Target, an AsnC-family transcriptional regulator from Pseudomonadota: MQNLSDTERKILSLLQENARQSLTEIAQKIGTSRTNVKTKIDRLYDAGIIKRFTVDLEDTDVRNTGTLKSFFHVHLTEPACETLFDHVKKWEEVKGCWTVSSPTTDMIVMVEAISQEALESARFRISKLPYVDSMHTTFVLREWQHKL

Starting 65-residue minibinder: GPGEVTVTITEGDDYVAARIIDPEGNIYDMVYYFDKDMTEEEKREVIRKLKRFARSYADFLRRIQ

Modelled complex:
């Protein structure tokens, strides 16, 4: 049986995010040539791996919206909640940000993203901000009610 | 480095959960609590979907390592 290369897996992931991306966009995102991307995609088609693939999201009783919602539970090395908020306050994907009282969590950041890649990009970018010690990610699988 | 993304599935009477741990120790959790009126078939479907989601996300994490 043929194993997928890391490049092939990255291509599949990007196609799951947005199947209408250009070969150039995919190549830029994964750090390879356009030609290499085309060769890998052609191979995946020839092998039957790209014939029909979908991303199955959890059913929420609400129509499929195509977005992922997560809470990032952020532990800070110092009481620097305002500093972290100042970094993320204009990010479109950040839908909520709270200081909380918990032994392991100082802030919760709620993110809504169109893809796994966008969600992980947000997590990674927050993880690199000053004073961020660790993060724990939880996914919203079902929203019972949302009121302010 | 450690080189592995691990997925742990836990099924209880009232819930199903998945935990993903990446090679850097980042934790990704999901928990679905079953409704009181769910049939066994509906519970199995939710479990299948959660496992598929967790495996898909773990595979994605493996690809970007």
């Amino acid at each position: 049986m043929q194993n997928l290369s890391d490049t092939e897996r990255k291509i599949l992931s990007l196609l799951q995010e947005n199947a209408r991306q250009s070969l150039t966009e995919i190549a830029q995102k994964i750090g390879t040539s356009r030609t290499n991307v085309k060769t890998k995609i052609d191979r995946l088609y020839d092998a039957g791996i790209i014939k029909r693939f979908t991303v199955d999201l959890e059913d929420t009783d609400v129509r499929n919206t195509g977005t992922l919602k997560s809470f990032f539970h952020v532990h800070l090395t110092e009481p620097a909640c305002e500093t972290l908020f100042d970094h993320v306050k204009k990010w479109e994907e950040v839908k909520g940000c709270w200081t909380v009282s918990s032994p392991t969590t100082d802030m919760i950041v709620m993110v809504e993203a169109i893809s796994q890649e966008a969600l992980e990009s947000a997590r990674f970018r927050i993880s690199k901000l000053p004073y961020v010690d660790s993060m724990h990610t939880t996914f919203v699988l079902r929203e019972w009610q949302h009121k302010l | 480095g450690p080189g592995e993304v691990t997925v742990t599935i836990t099924e209880g009477d009232d819930y199903v959960a998945a935990r993903i741990i990446d090679p850097e120790g980042n934790i990704y959790d999901m928990v679905y609590y079953f409704d009181k009126d769910m049939t066994e078939e509906e519970k199995r479907e939710v479990i299948r979907k959660l496992k598929r989601f967790a495996r898909s996300y773990a595979d994605f994490l493996r690809r970007i390592q």

The site combined an exposed target strand, His136 to Phe139, the following loop with Leu141 and Arg142, and a helix running through Gln116, Glu120 and Arg123. The binder's third strand paired with the target strand through the backbones of Ile27 and Asp29, while its helix laid Phe53, Tyr57 and Phe60 across Phe139 and the target helix. Residues numbered above 100 are the target's, and the rest are the binder's unless stated otherwise.

All structures here were computed, and every binding outcome is a prediction drawn from a modeled interface, with nothing measured.

## Candidate 1: Ile27Ser + Arg52Ile

Ile27Ser + Arg52Ile gave a poorer predicted binder than the starting design, which remained the incumbent. Serine kept the backbone hydrogen bond to Thr137 but lost isoleucine's packing against His136, and the Ser56–Gln116 and Leu61–Glu120 contacts also disappeared. Position 52 had no steady contact either way, so uncovering His136 is the likelier cause, though it was not tested alone.

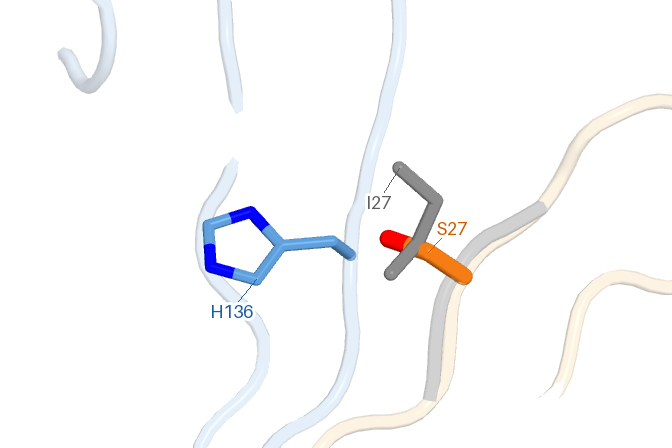
Ile27Ser beside His136, with the old side chain gray, the new one orange and target residues blue. Throughout, dashed lines are the polar contacts of just the one model drawn; the discussion ignores those that don't recur across predictions.

## Candidate 2: Phe60Leu

With Phe60Leu, predicted binding was stronger, and this candidate became the incumbent. Leucine still rested on Gln116 and Glu117 but let go of Glu120, while the backbones of Phe53 and Tyr57 gained hydrogen bonds to Gln116. The smaller side chain probably let the helix settle around that glutamine, outweighing the loss of the Asp29–Phe139 backbone bond and Tyr57's packing on Leu119.

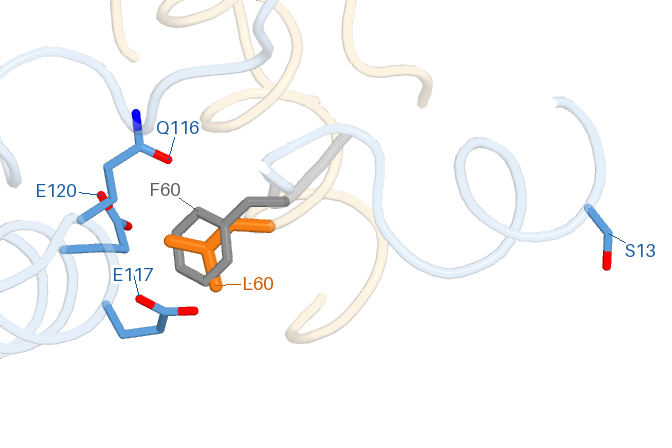
Phe60Leu with the target's Ser13, Gln116, Glu117 and Glu120.

## Candidate 3: Leu60Tyr

Leu60Tyr came out far behind in the prediction. Tyrosine lay against Glu117 and Glu120, leaving Gln116, and the new bonds from Phe53 and Tyr57 vanished. This near reversal suggests that an aromatic ring here is too bulky for close seating on Gln116.

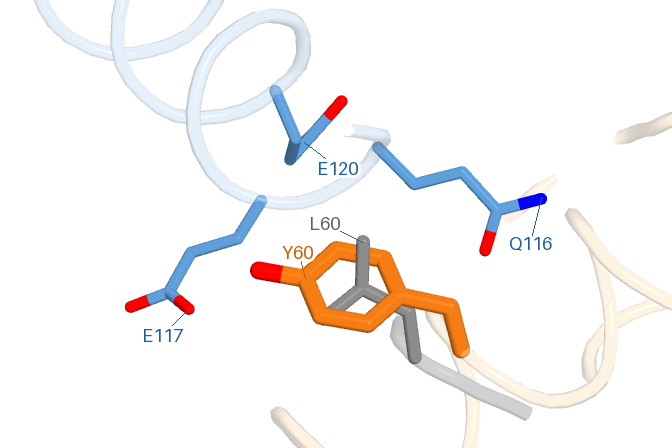
Leu60Tyr with Gln116, Glu117 and Glu120.

## Candidate 4: Tyr57Ser

Tyr57Ser was predicted to diminish binding sharply, and no reliable complex emerged. In the incumbent, Tyr57 packed against Gln116, Glu120 and Phe139 and hydrogen-bonded to both the side chain and backbone of Glu120. Serine retains a hydroxyl but presumably can neither reach that far nor fill the space.

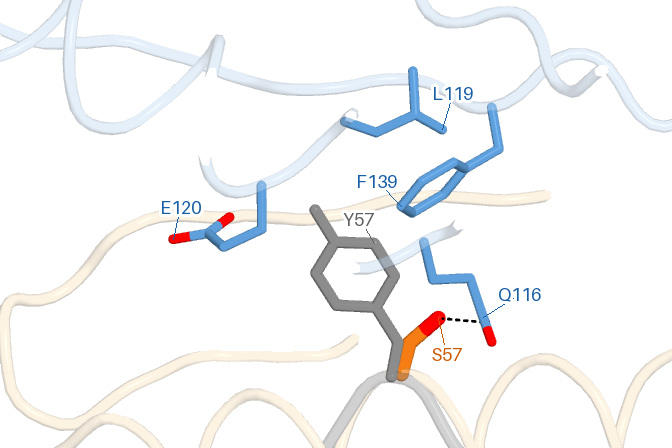
Tyr57Ser with Gln116, Leu119, Glu120 and Phe139.

## Candidate 5: Asp29Tyr + Arg52Lys

Predicted binding was weaker with Asp29Tyr + Arg52Lys. Aspartate had packed on His136 and hydrogen-bonded to it, whereas tyrosine made only backbone bonds, to Thr137 and Phe139. Ile27 also slipped off His136. With position 52 still out of contact, losing hold of the histidine probably mattered most.

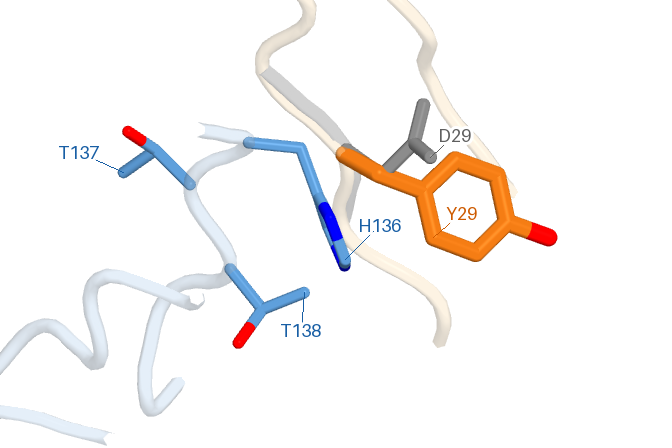
Asp29Tyr with His136, Thr137 and Thr138.

## Candidate 6: Tyr28Asp + Leu61Ala

Tyr28Asp + Leu61Ala made a much poorer predicted binder, with no trustworthy placement on the target. Tyr28 had covered Thr137 and Phe139 and hydrogen-bonded to Glu120 and Arg123, while Leu61 leaned on Glu120. Shortening both and putting a negative charge near that glutamate could explain the result, but their shares cannot be separated.

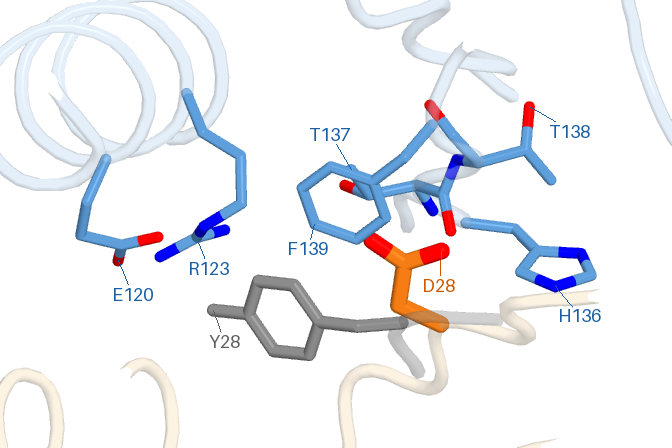
Tyr28Asp, laid onto the earlier design's pose, with Glu120, Arg123 and His136 through Phe139.

## Candidate 7: Val31Gly + Leu61Ala

Val31Gly + Leu61Ala also fell far behind in the prediction. Alanine no longer reached Glu120, and Tyr28 lost its hydrogen bond to that residue. Position 31 only grazed Leu141 before and after, but glycine tends to destabilize strands, so either replacement could have been costly.

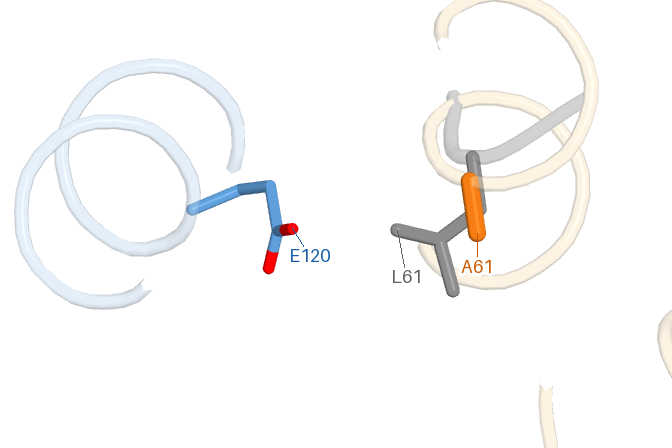
Leu61Ala beside Glu120.

## Candidate 8: Arg52His + Ser56Ala

Arg52His + Ser56Ala left predicted binding about unchanged, and the incumbent stayed. Alanine gave up serine's hydrogen bond to Gln116, position 52 remained without a steady partner, and Tyr32 stopped packing on Arg142. The serine bond therefore looked dispensable.

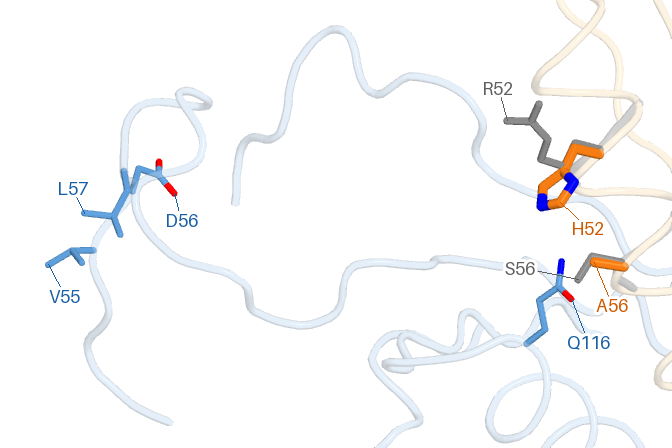
Arg52His + Ser56Ala with the target's Val55, Asp56, Leu57 and Gln116.

## Candidate 9: Ile27Phe + Asp29Glu

Ile27Phe + Asp29Glu was predicted to diminish binding. Phenylalanine preserved the contacts of position 27, but glutamate lost His136, and Tyr32 came away from Arg142. Since the charge was conserved, aspartate's shorter reach may be what suits the histidine, although the phenylalanine could share the blame.

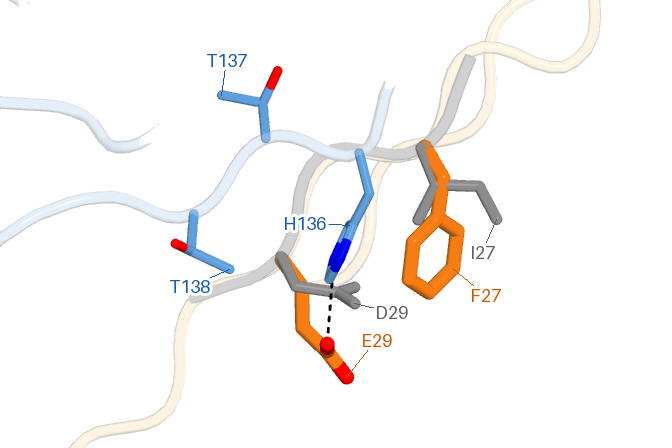
Ile27Phe + Asp29Glu with His136, Thr137 and Thr138.

## Candidate 10: Met30Arg + Asp35Phe

For Met30Arg + Asp35Phe, predicted binding was far weaker and the complex could not be modeled with confidence. Met30 had sat on the nonpolar Phe139 and Leu141, an unpromising place for a charge. Phenylalanine, meanwhile, cannot reproduce Asp35's salt bridge to Arg142. Either change might have been enough.

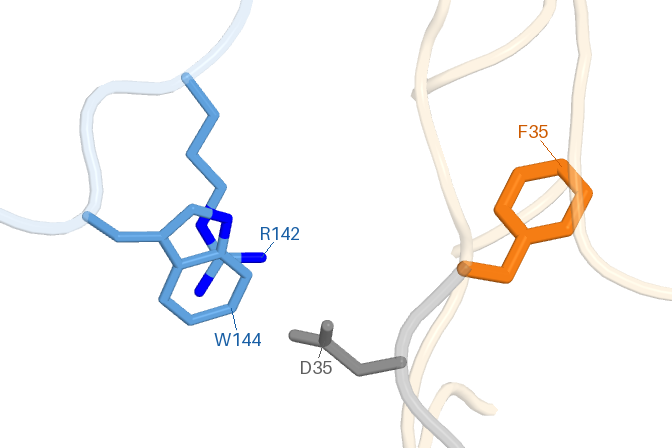
Asp35Phe, laid onto the earlier design's pose, with Arg142 and Trp144.

## Candidate 11: Glu24His + Tyr28Gly

Glu24His + Tyr28Gly came out behind in the prediction. Position 24 had no lasting contact in either form. Glycine merely brushed Thr137 and Phe139, abandoning Glu120 and Arg123, and Tyr57 lost its bond to the Glu120 backbone. The missing ring, which had linked the target's strand and helix, is the likely explanation.

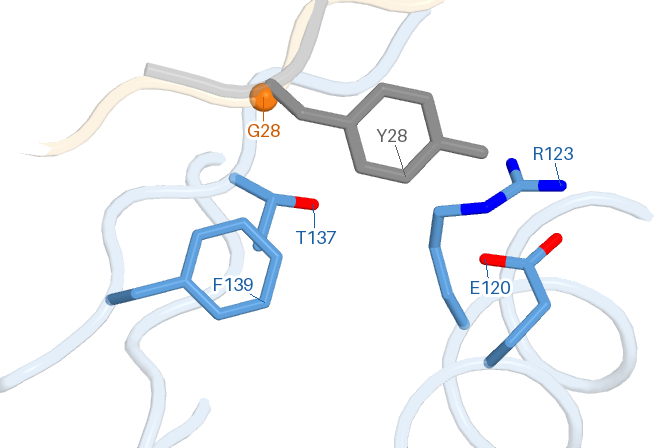
Tyr28Gly with Glu120, Arg123, Thr137 and Phe139.

## Candidate 12: Lys49Tyr

Lys49Tyr made no appreciable difference to predicted binding and was not kept. Tyrosine reached the target's Val62, where lysine had held no steady contact, and the Asp29–Phe139 backbone bond returned. However, the Tyr28–Glu120 and Tyr32–Arg142 hydrogen bonds were lost, perhaps cancelling the gain.

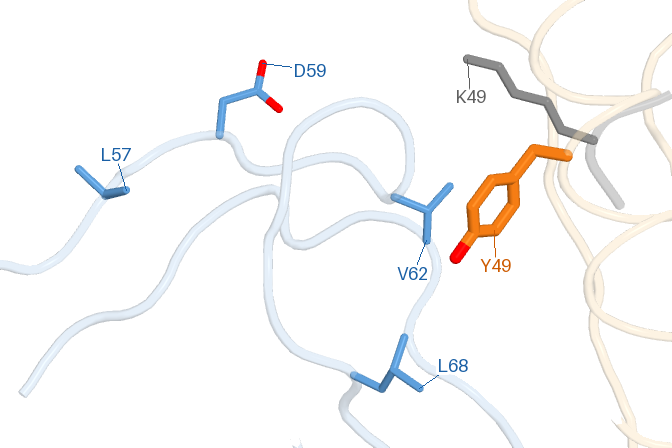
Lys49Tyr with the target's Leu57, Asp59, Val62 and Leu68.

## Candidate 13: Tyr57Glu

Tyr57Glu was a far poorer predicted binder, without a dependable pose. It removed the ring from Phe139 and substituted a carboxylate likely to repel Glu120, tyrosine's former hydrogen-bond partner. As with serine, a smaller polar side chain seemed unable to fill this role.

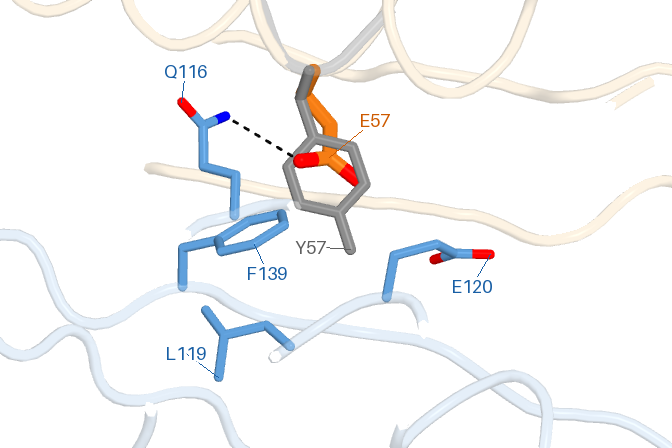
Tyr57Glu with Gln116, Leu119, Glu120 and Phe139.

## Candidate 14: Ile27Pro + Met30Ala

Ile27Pro + Met30Ala was predicted to boost binding, and both replacements joined Leu60 in the new incumbent. Proline kept the His136 packing and the Thr137 backbone bond, which it can accept through its carbonyl. Alanine still touched Phe139 and Leu141. Leu50 now reached Leu141 and the Asp29–Phe139 backbone bond formed, though Tyr32 lost its packing on Arg142. Trimming the methionine may have allowed a closer approach, and proline may have stiffened the strand's start, but neither was isolated.

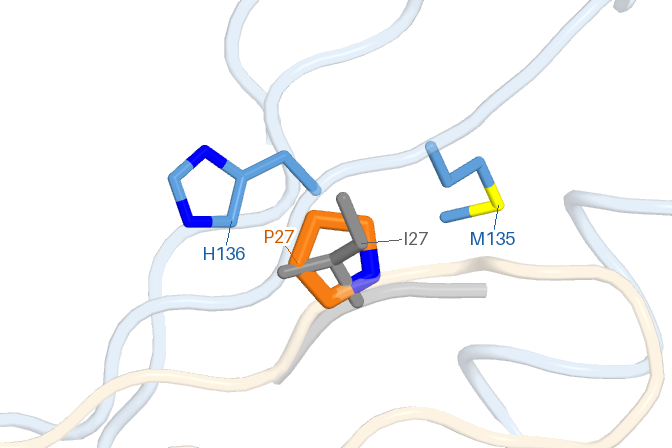
Ile27Pro with Met135 and His136.

## Candidate 15: Tyr57Trp

Predicted binding was much weaker with Tyr57Trp. The indole packed on Gln116, Glu120 and Phe139 and added Leu119, yet the hydrogen bonds to Glu120 were gone. Together with the serine and glutamate results, this implies that the position needs both a ring and a precisely placed hydroxyl.

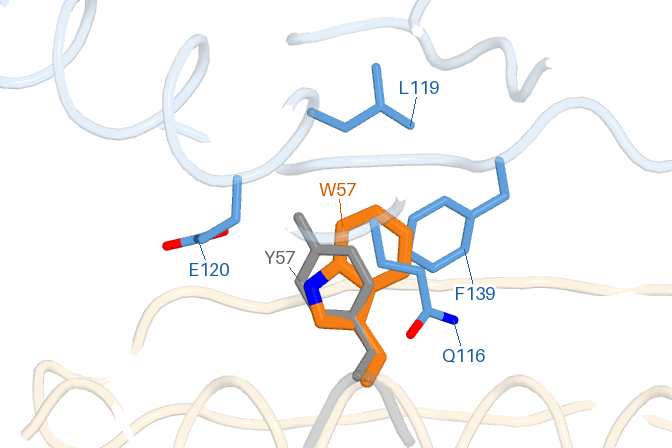
Tyr57Trp with Gln116, Leu119, Glu120 and Phe139.

## Candidate 16: Ile64Arg

Ile64Arg finished level with the incumbent in the prediction and was not adopted. Arginine packed on Glu120, as isoleucine had, and extended to Phe124, but formed no salt bridge, while Tyr28 lost its Glu120 hydrogen bond. The end of the helix seemed fairly tolerant.

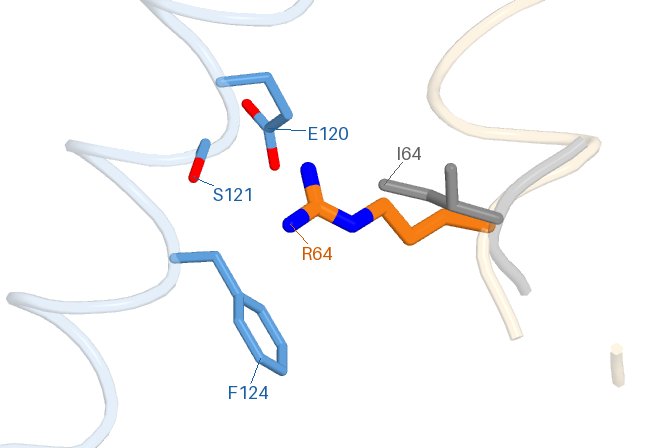
Ile64Arg with Glu120, Ser121 and Phe124.

## Candidate 17: Lys49Tyr

Lys49Tyr, now on the design carrying Pro27 and Ala30, came out ahead in the prediction and became the incumbent. Lysine had only skimmed the target's Arg63, whereas tyrosine packed on the target's Val62. Tyr32 gained packing on Arg142 and the target's Asp61, and Glu45 formed a salt bridge to the target's Arg63. The strand replacements had perhaps positioned the binder to engage this loop more fully than in candidate 12.

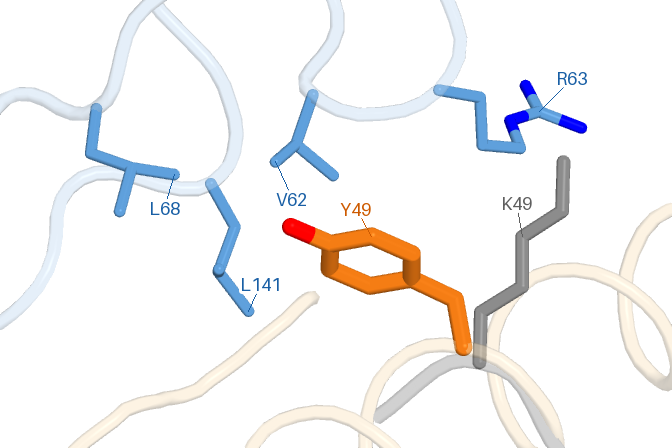
Lys49Tyr with the target's Val62, Arg63, Leu68 and Leu141.

## What the target wants

The best design carried Ile27Pro + Met30Ala + Lys49Tyr + Phe60Leu. It was a far better predicted binder than the start, with a confidently modeled interface.

Final sequence: GPGEVTVTITEGDDYVAARIIDPEGNPYDAVYYFDKDMTEEEKREVIRYLKRFARSYADLLRRIQ

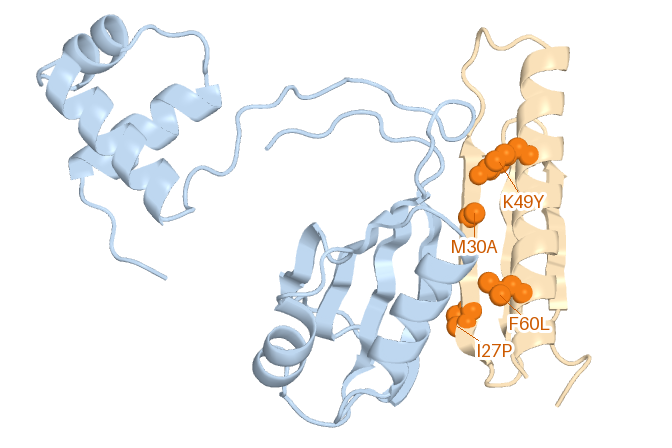
The final complex, with the target pale blue, the binder pale orange and side chains that differ from the start as orange spheres.

The predictions favor a binder strand paired with Thr137 and Phe139, holding His136 between a nonpolar residue at 27 and aspartate at 29. They favor tyrosine at 28, spanning Phe139 and Arg123, and above all at 57, where it packs on Phe139 and bonds to Glu120. Leucine at 60 appears to let the helix close on Gln116, and alanine at 30, alongside Pro27, suits the Phe139–Leu141 patch. On that arrangement, Tyr49 extends the interface to the target's Val62.

Leu61 on Glu120 and Asp35 against Arg142 seem worth keeping, although they were changed only in pairs, while positions 52, 56 and 64 look more forgiving. The predictions argue against aromatic bulk at 60 and substitutes for Tyr57 and, less directly, against acids at 28, charge at 30 and glycine in the pairing strand.